Student: The target is glutathione-dependent formaldehyde-activating protein, GFA, from Pseudomonadota.

Target sequence: MQYLYGKCHCGAIRFRIRSAASRRVIDCNCSICFASGFLHVPVEHDDFELLEGGEHLTLYRFNTGIAEHTFCRVCGVKPFYRPRSHPHDYSVNLRCLDLPGANAFDVVAFDGKNWEENIQSFPQ

Starting minibinder: GLSKESRENALEFKVRNALPREFKRWVKKNYGPEALKDSLLMAKLYKEFRKKNYDKVKARVAKELAQ

Computed backbone of the complex, before any changes:
Amino acid sequence: MQYLYGKCHCGAIRFRIRSAASRRVIDCNCSICFASGFLHVPVEHDDFELLEGGEHLTLYRFNTGIAEHTFCRVCGVKPFYRPRSHPHDYSVNLRCLDLPGANAFDVVAFDGKNWEENIQSFPQ
Amino acid sequence: GLSKESRENALEFKVRNALPREFKRWVKKNYGPEALKDSLLMAKLYKEFRKKNYDKVKARVAKELAQ
């Protein structure tokens, strides 16, 4: 069992995930994903472990309130969150992971601006 | 020491991190395992599950942290 480790910028929040068999990354164009620079690595709940810094997480919700957007309150980076599409699991920011290779993942676009129209085609 | 806001954030994360395993078990029992693949259903059910169960889980987590 292999793990990938991640952190926010300042290191106050640290986590790990089990290595995914799929190397697909979702690039969502919705306003918060774009503004956050967030590249989605889908992670099942049991494959995610927060190691440090739960006290530094700030929660933000908008629109439907289903998604639980979490940011580091110290540096402002968004390392992971619970997305609208799978709020019982996590989405981890690829940019916050300590990756062994530069070309380990394939990025796939998703039109999250039109979420209701496109969610049935959500990439896996 | 941590600020009041920091302690509340940590507690809230722990509470919300406790719900999904129980939720997925509840979905399998009540809707069958294929329901786990339906993202729209899962999001709708989780919102209701979290609403109904948040306070009970919060009380349990707070008690565990006091031990």

Tutor: Every structure and outcome here is a computed prediction, not a measurement.

Student: The first variant is N17Y/R21Y/Y46V/R50M, in binder helices 1 and 3. The starting design has no reliable placement on GFA, so the old residues' contacts are unknown. Is this positive, negative, or null for affinity?

Tutor: Negative, the prediction says. The variant cannot be placed reliably either, so no contacts explain the decline. The starting sequence remains our working design.

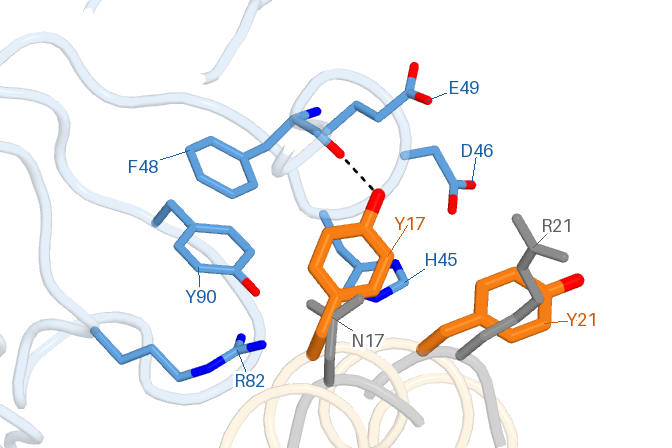
Binder mutations N17Y/R21Y near target H45, D46, R82 and Y90, with old side chains gray, new ones orange and target residues blue. Here and below, any dashes link polar atoms that lie close in one sampled model; the description keeps to bonds found in a majority of the models.

Student: Explain what N9R, in helix 1, does to binding. Again, the old residue has no known partners.

Tutor: It enhances predicted binding and joins the working design. The binder now has a credible position, with R9 hydrogen-bonding to the backbone of target E55 and resting against E55 and R73. Arginine's reach toward that acidic helix probably outweighs repulsion from target R73.

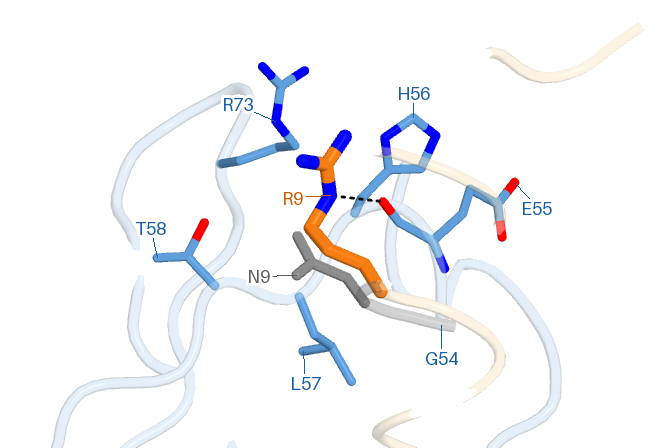
Binder mutation N9R with target E55, L57 and R73.

Student: Binder R9 holds target E55, F23 leans on target H88, and R16 and R50 both form salt bridges with target E68. Does R9A/R16L/F23Q/R50L weaken the interaction?

Tutor: Yes, it is predicted to weaken it greatly, and the binder no longer docks convincingly. Removing three arginines, including both partners of E68, plausibly strips away its polar anchors, though no single mutation can be blamed.

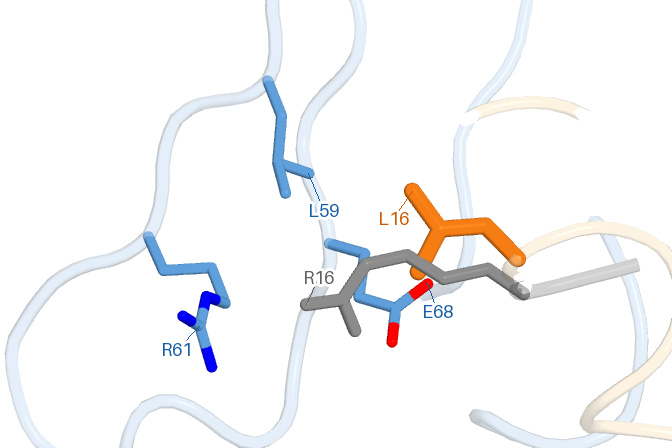
Binder mutation R16L, overlaid on the earlier design's pose, with target L59, R61 and E68.

Student: Does binding survive A10I/F13H/R16P/S39E intact? A10 touches target E55, F13 sits among target L50, L57, F80 and Y90, R16 pairs with target E68, and S39 grazes target S85 and Q124.

Tutor: No, predicted binding weakens sharply, leaving no trustworthy arrangement. Histidine may be too polar for that hydrophobic patch, and proline both removes a charge and tends to break helices. Their effects cannot be separated from the other two.

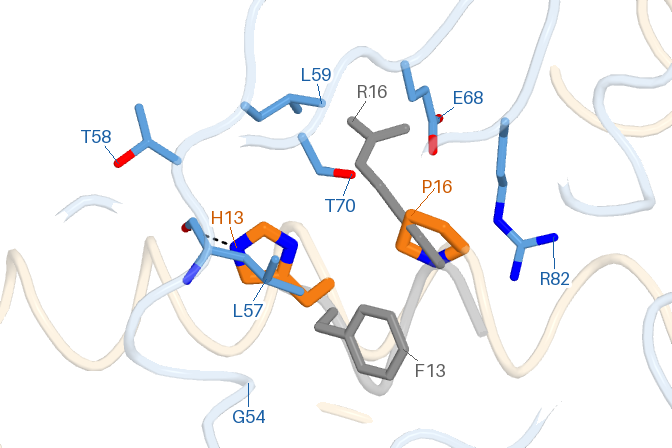
Binder mutations F13H/R16P with target L57, L59, E68 and R82.

Student: Would you expect A10E/R16V to help the binder engage? A10 lies against target E55, and R16 against target L59 and E68.

Tutor: No, it should hinder engagement. The placement becomes uncertain, but charge offers a possible reason: the variant puts an acid beside E55 and takes a positive partner from E68.

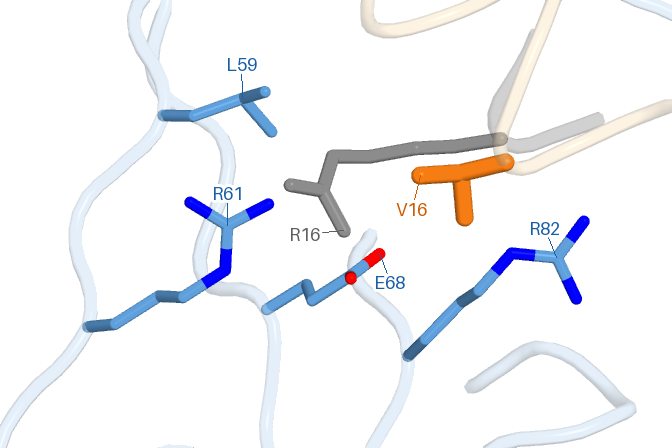
Binder mutation R16V with target L59, R61, E68 and R82.

Student: M42, in helix 3, rests on target H88. If M42A were the only difference from the working design, would binding remain the same?

Tutor: No, it is predicted to increase, so M42A is kept. Alanine only brushes H88, while binder L36 now contacts it. Binder D38 gains a hydrogen bond to target Q120, and S39 one to the backbone of target S85, although contacts with target R82 and P87 are lost. Removing bulk seems to let neighbouring residues settle better.

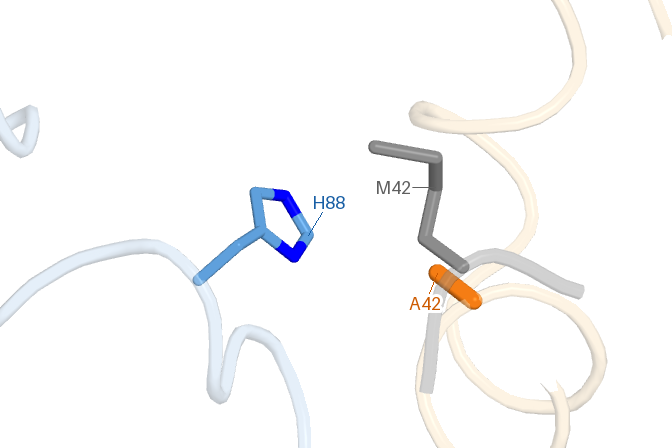
Binder mutation M42A beside target H88.

Student: Rate Y46F as positive, negative, or null for affinity. This helix 3 tyrosine lies against target P87 and H88.

Tutor: Null, by prediction, so Y46 stays. Phenylalanine keeps both contacts, though binder L2 loses touch with target E55. The ring apparently matters more than the hydroxyl in this design.

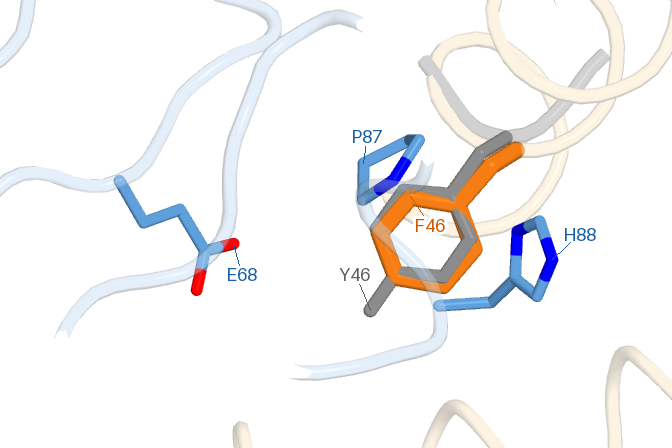
Binder mutation Y46F with target E68, P87 and H88.

Student: What does P20A/K58Y do to binding? P20, in helix 1, touches target H45, R82 and H88, while K58, in helix 3, has no consistent partner.

Tutor: It enhances modelled binding, and both mutations carry forward. A20 keeps only H88, and Y58 finds no lasting contact. Binder N17 and R21 gain contacts with target H45, though R21 loses its salt bridge to target D46. Replacing proline may regularize the helix, but neither mutation is tested alone.

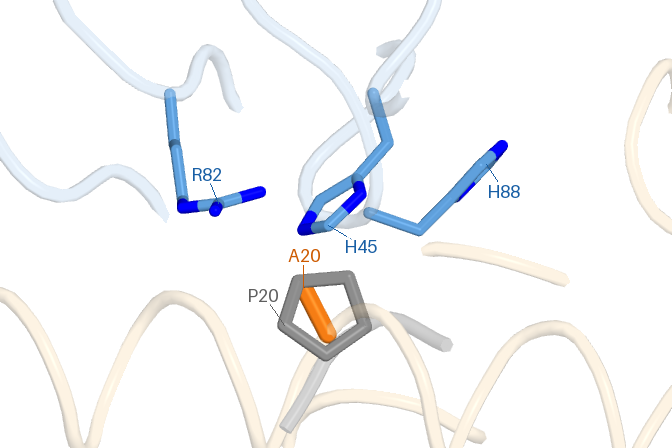
Binder mutation P20A with target H45, R82 and H88.

Student: Does F13V/K24L weaken the interaction? F13 nestles against target L50, L57 and Y90, and K24, further along helix 1, touches target H88 and pairs with target D89.

Tutor: Yes, severely, according to the prediction, and no dependable docking remains. Valine is probably too small to cover the hydrophobic patch, and leucine cannot form the salt bridge. Either loss could be responsible.

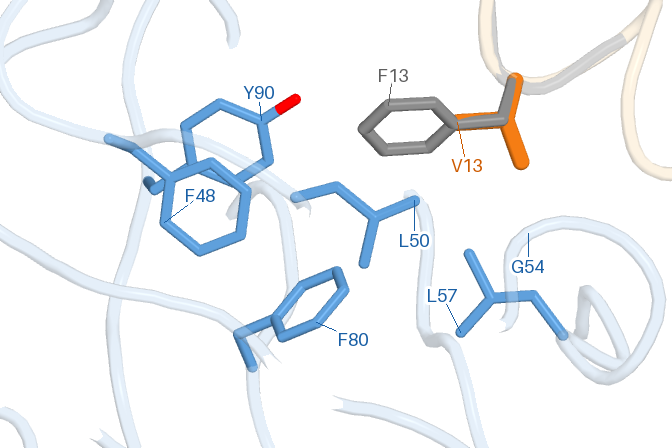
Binder mutation F13V, overlaid on the earlier design's pose, with target L50, L57, F80 and Y90.

Student: R9 hydrogen-bonds to the backbone of target E55, and F23 touches target H88. Does binding survive R9S/F23Y intact?

Tutor: No, it is expected to weaken. Y23 still meets H88, but S9 only skims target G54 and E55. Binder S6 also loses its packing against E55, and R16 against target E68. The shortened side chain at position 9 looks the likelier cause.

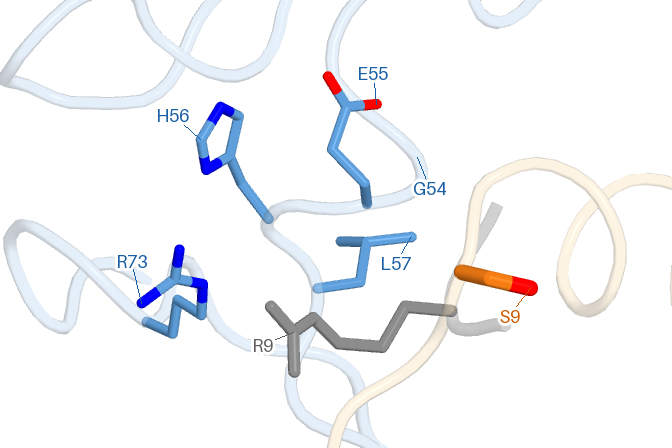
Binder mutation R9S with target G54, E55 and R73.

Student: Would you expect A10H/N17E/L40F/R50K to help? A10 touches target E55, and N17 hydrogen-bonds to target H45, R82 and Y90. In helix 3, L40 meets target W115, I119 and Q120, while R50 bonds to target E68 and the backbone of G65 and I66.

Tutor: No, it should hinder engagement badly. H10 and F40 keep the old contacts, with F40 adding target E116. However, E17 retains only its backbone bond to H45, and K50 keeps the salt bridge but loses both backbone partners. Those missing hydrogen bonds may together explain the drop.

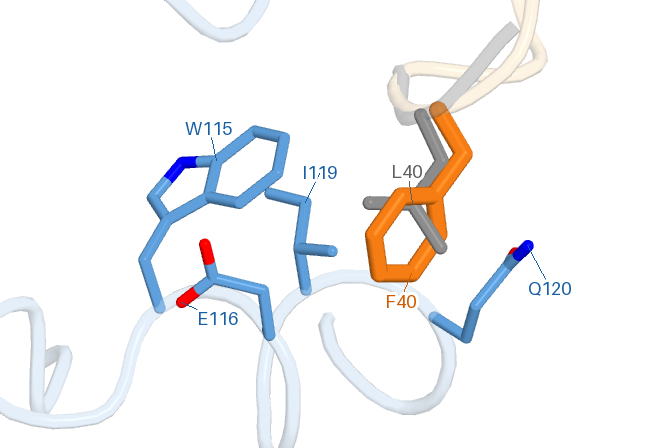
Binder mutation L40F with target W115, E116, I119 and Q120.

Student: If A10K were the only difference, replacing the alanine against target E55, would binding remain the same?

Tutor: No, computed binding falls steeply. K10 reaches target L51 and bonds to its backbone, but binder R9 loses its hold on E55. Fresh contacts from binder E5 and S6 to E55 do not compensate. The long side chain appears to shift this end of helix 1 into a poorer position.

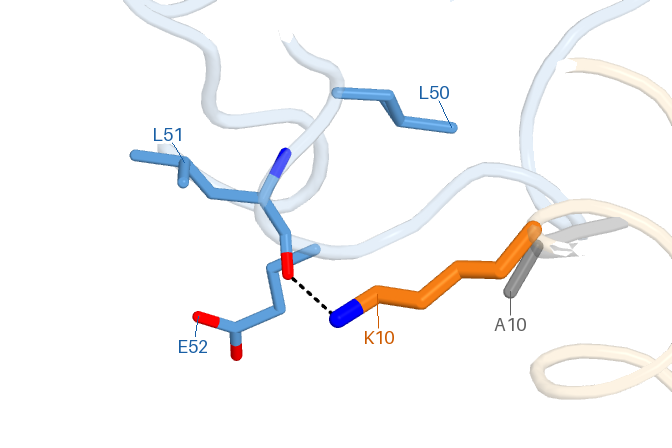
Binder mutation A10K, with the old binder overlaid on the new pose, near target L50, L51 and E52.

Student: How would you rate N17I for affinity? The asparagine's side chain hydrogen-bonds to target H45, R82 and Y90.

Tutor: Strongly negative, in the prediction. I17 keeps only the bond from its backbone to H45, and binder R16 loses packing against target E68. Isoleucine's side chain cannot hydrogen-bond, so this single mutation suggests that the site needs a suitable polar partner.

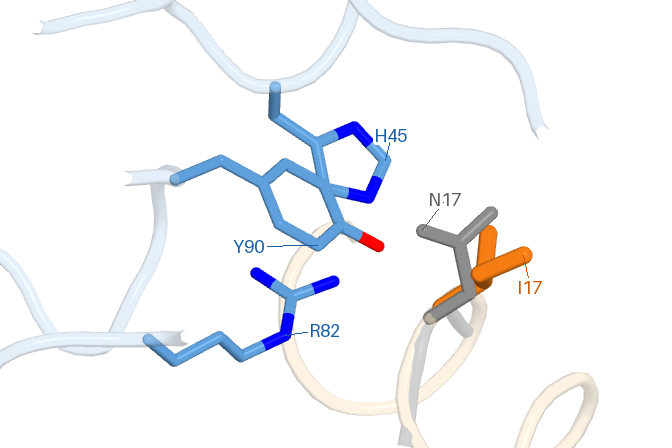
Binder mutation N17I with target H45, R82 and Y90.

Student: Explain what R9S/A10Q does to binding. Both old residues touch target E55, and R9 also bonds to its backbone.

Tutor: It impairs predicted binding. Both new residues touch E55, and S9 trades the old hydrogen bond for bonds to target R73 and the backbone of target L57. These contacts look reasonable and do not readily explain the loss.

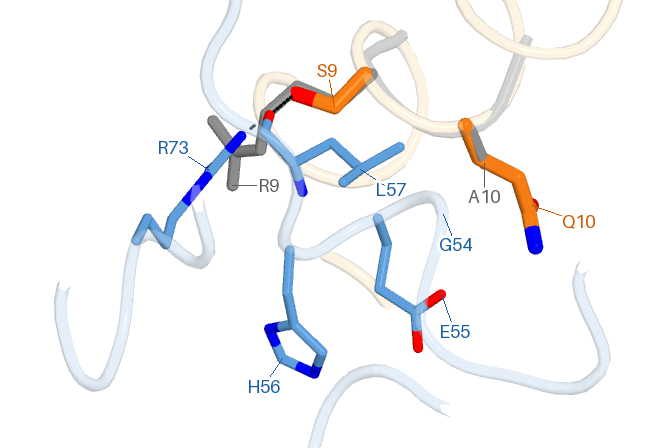
Binder mutations R9S/A10Q with target E55, L57 and R73.

Student: D38, in the loop before helix 3, hydrogen-bonds to target Q120. Does D38E weaken the interaction?

Tutor: No, the modelled interaction is essentially unaffected, and D38 stays. E38 makes no persistent contact with the target, which suggests that the Q120 bond contributes little.

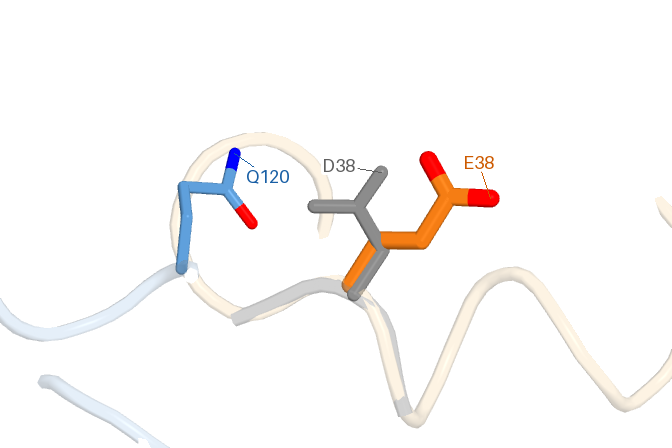
Binder mutation D38E near target Q120.

Student: Does binding survive D38K intact, at that same position facing target Q120?

Tutor: No, it is predicted to weaken. K38 also lacks a stable partner, but glutamate loses the same bond without penalty. The reversed charge is therefore the likelier cause, perhaps because an acid suits the start of a helix better than a base.

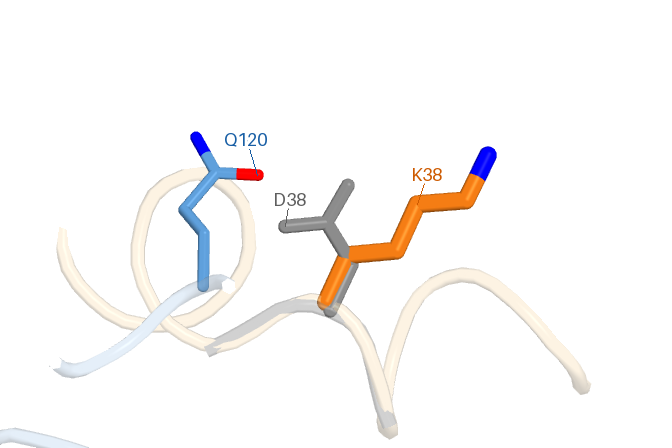
Binder mutation D38K near target Q120.

Student: Would you expect R9V/K47Q to help? R9 contacts target E55 and R73, while K47, in helix 3, bonds to the backbone of target T64 and lies along target I66.

Tutor: No, it should hinder engagement considerably. Q47 preserves both contacts. V9 touches target E55 and L57 without a hydrogen bond, and binder R50 loses its bond to I66. Losing R9 again looks costly, though K47Q may contribute.

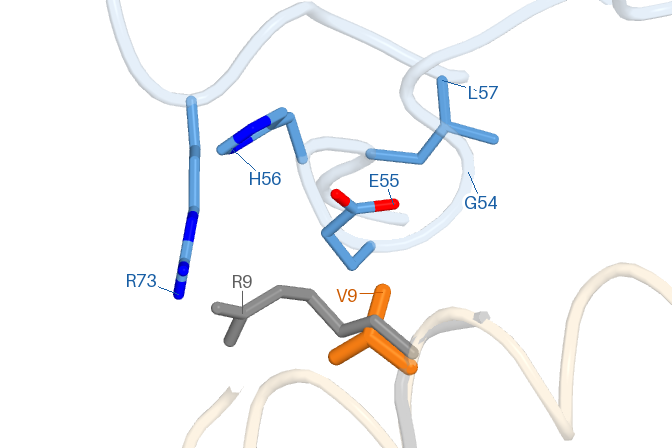
Binder mutation R9V with target E55, L57 and R73.

Student: If S6Q/N17H/S39G/L40K were the only differences, would binding remain the same? S6 touches target E55, N17 bonds to target H45, R82 and Y90, S39 meets target S85 and I119, and L40 rests on target W115, I119 and Q120.

Tutor: No, it is expected to increase, and all four enter the working design. Q6 still touches E55, and H17 both hydrogen-bonds to and packs against H45 and Y90. G39 makes only glancing contacts. K40 keeps W115 and I119 and adds a bond to the backbone of target E116. Histidine and lysine each combine packing with polar bonding, which may explain the gain, but neither is isolated.

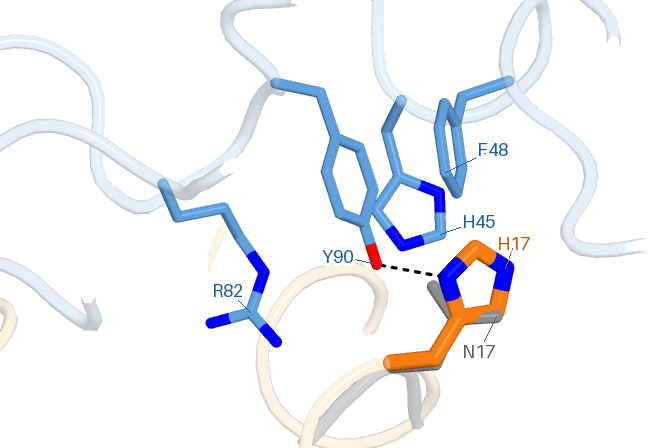
Binder mutation N17H with target H45, F48, R82 and Y90.

Student: Does Q6N/F13Y/H17I/R21E weaken the interaction? Q6 touches target E55, F13 covers target L50, L57, F80 and Y90, H17 engages target H45 and Y90, and R21 again pairs with target D46.

Tutor: Yes, the predicted weakening is large. I17 makes only faint contacts, Y13 loses F80, and E21 gives up the salt bridge. New hydrogen bonds form from N6 to target R73, Y13 to target Y90 and E21 to target H45, but they apparently cannot repay the combined losses.

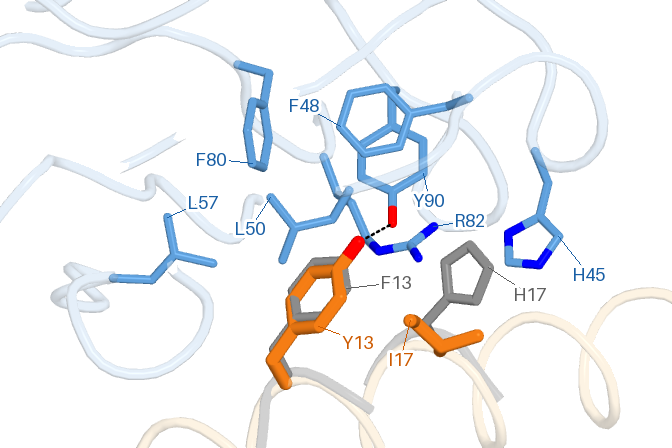
Binder mutations F13Y/H17I with target H45, L50, L57, F80 and Y90.

Student: Which design is best overall?

Tutor: The one carrying S6Q/N9R/N17H/P20A/S39G/L40K/M42A/K58Y. It is predicted to bind far better than the start, with a confidently modelled interface.

Final sequence: GLSKEQRERALEFKVRHALAREFKRWVKKNYGPEALKDGKLAAKLYKEFRKKNYDKVYARVAKELAQ

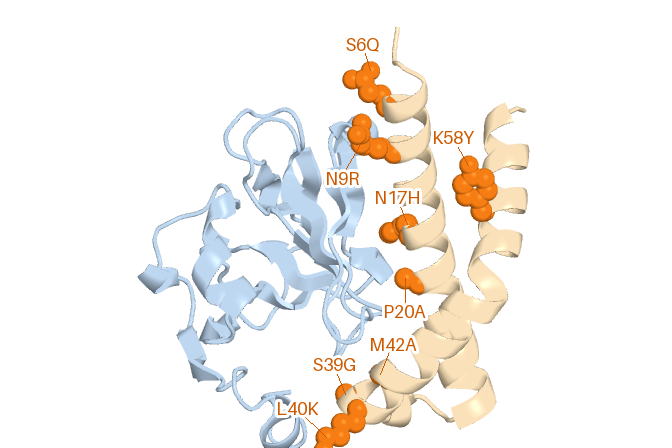
The final complex, with the target pale blue, the binder pale orange and side chains that differ from the start as orange spheres.

Student: What does this target want from a binder?

Tutor: Along binder helix 1, the predictions favor arginine at 9 against target E55, a small alanine at 10, and histidine or asparagine at 17 to hydrogen-bond with target H45 and Y90. Single mutations support the importance of all three positions. Phenylalanine at 13 suits the hydrophobic patch of target L50, L57, F80 and Y90, although that evidence comes from combined mutations.

They also favor positive side chains facing the target's acids: binder R16 and R50 at E68, R21 at D46, and K24 at E44 and D89. On binder helix 3, they favor a small residue at 42, accept either tyrosine or phenylalanine at 46, and place lysine at 40 along target W115, E116 and I119.

They argue against shortening R9, enlarging A10, replacing F13, putting isoleucine at 17 or lysine at 38, and stripping out the salt bridges. A new hydrogen bond is unlikely to help if it costs one of these anchors.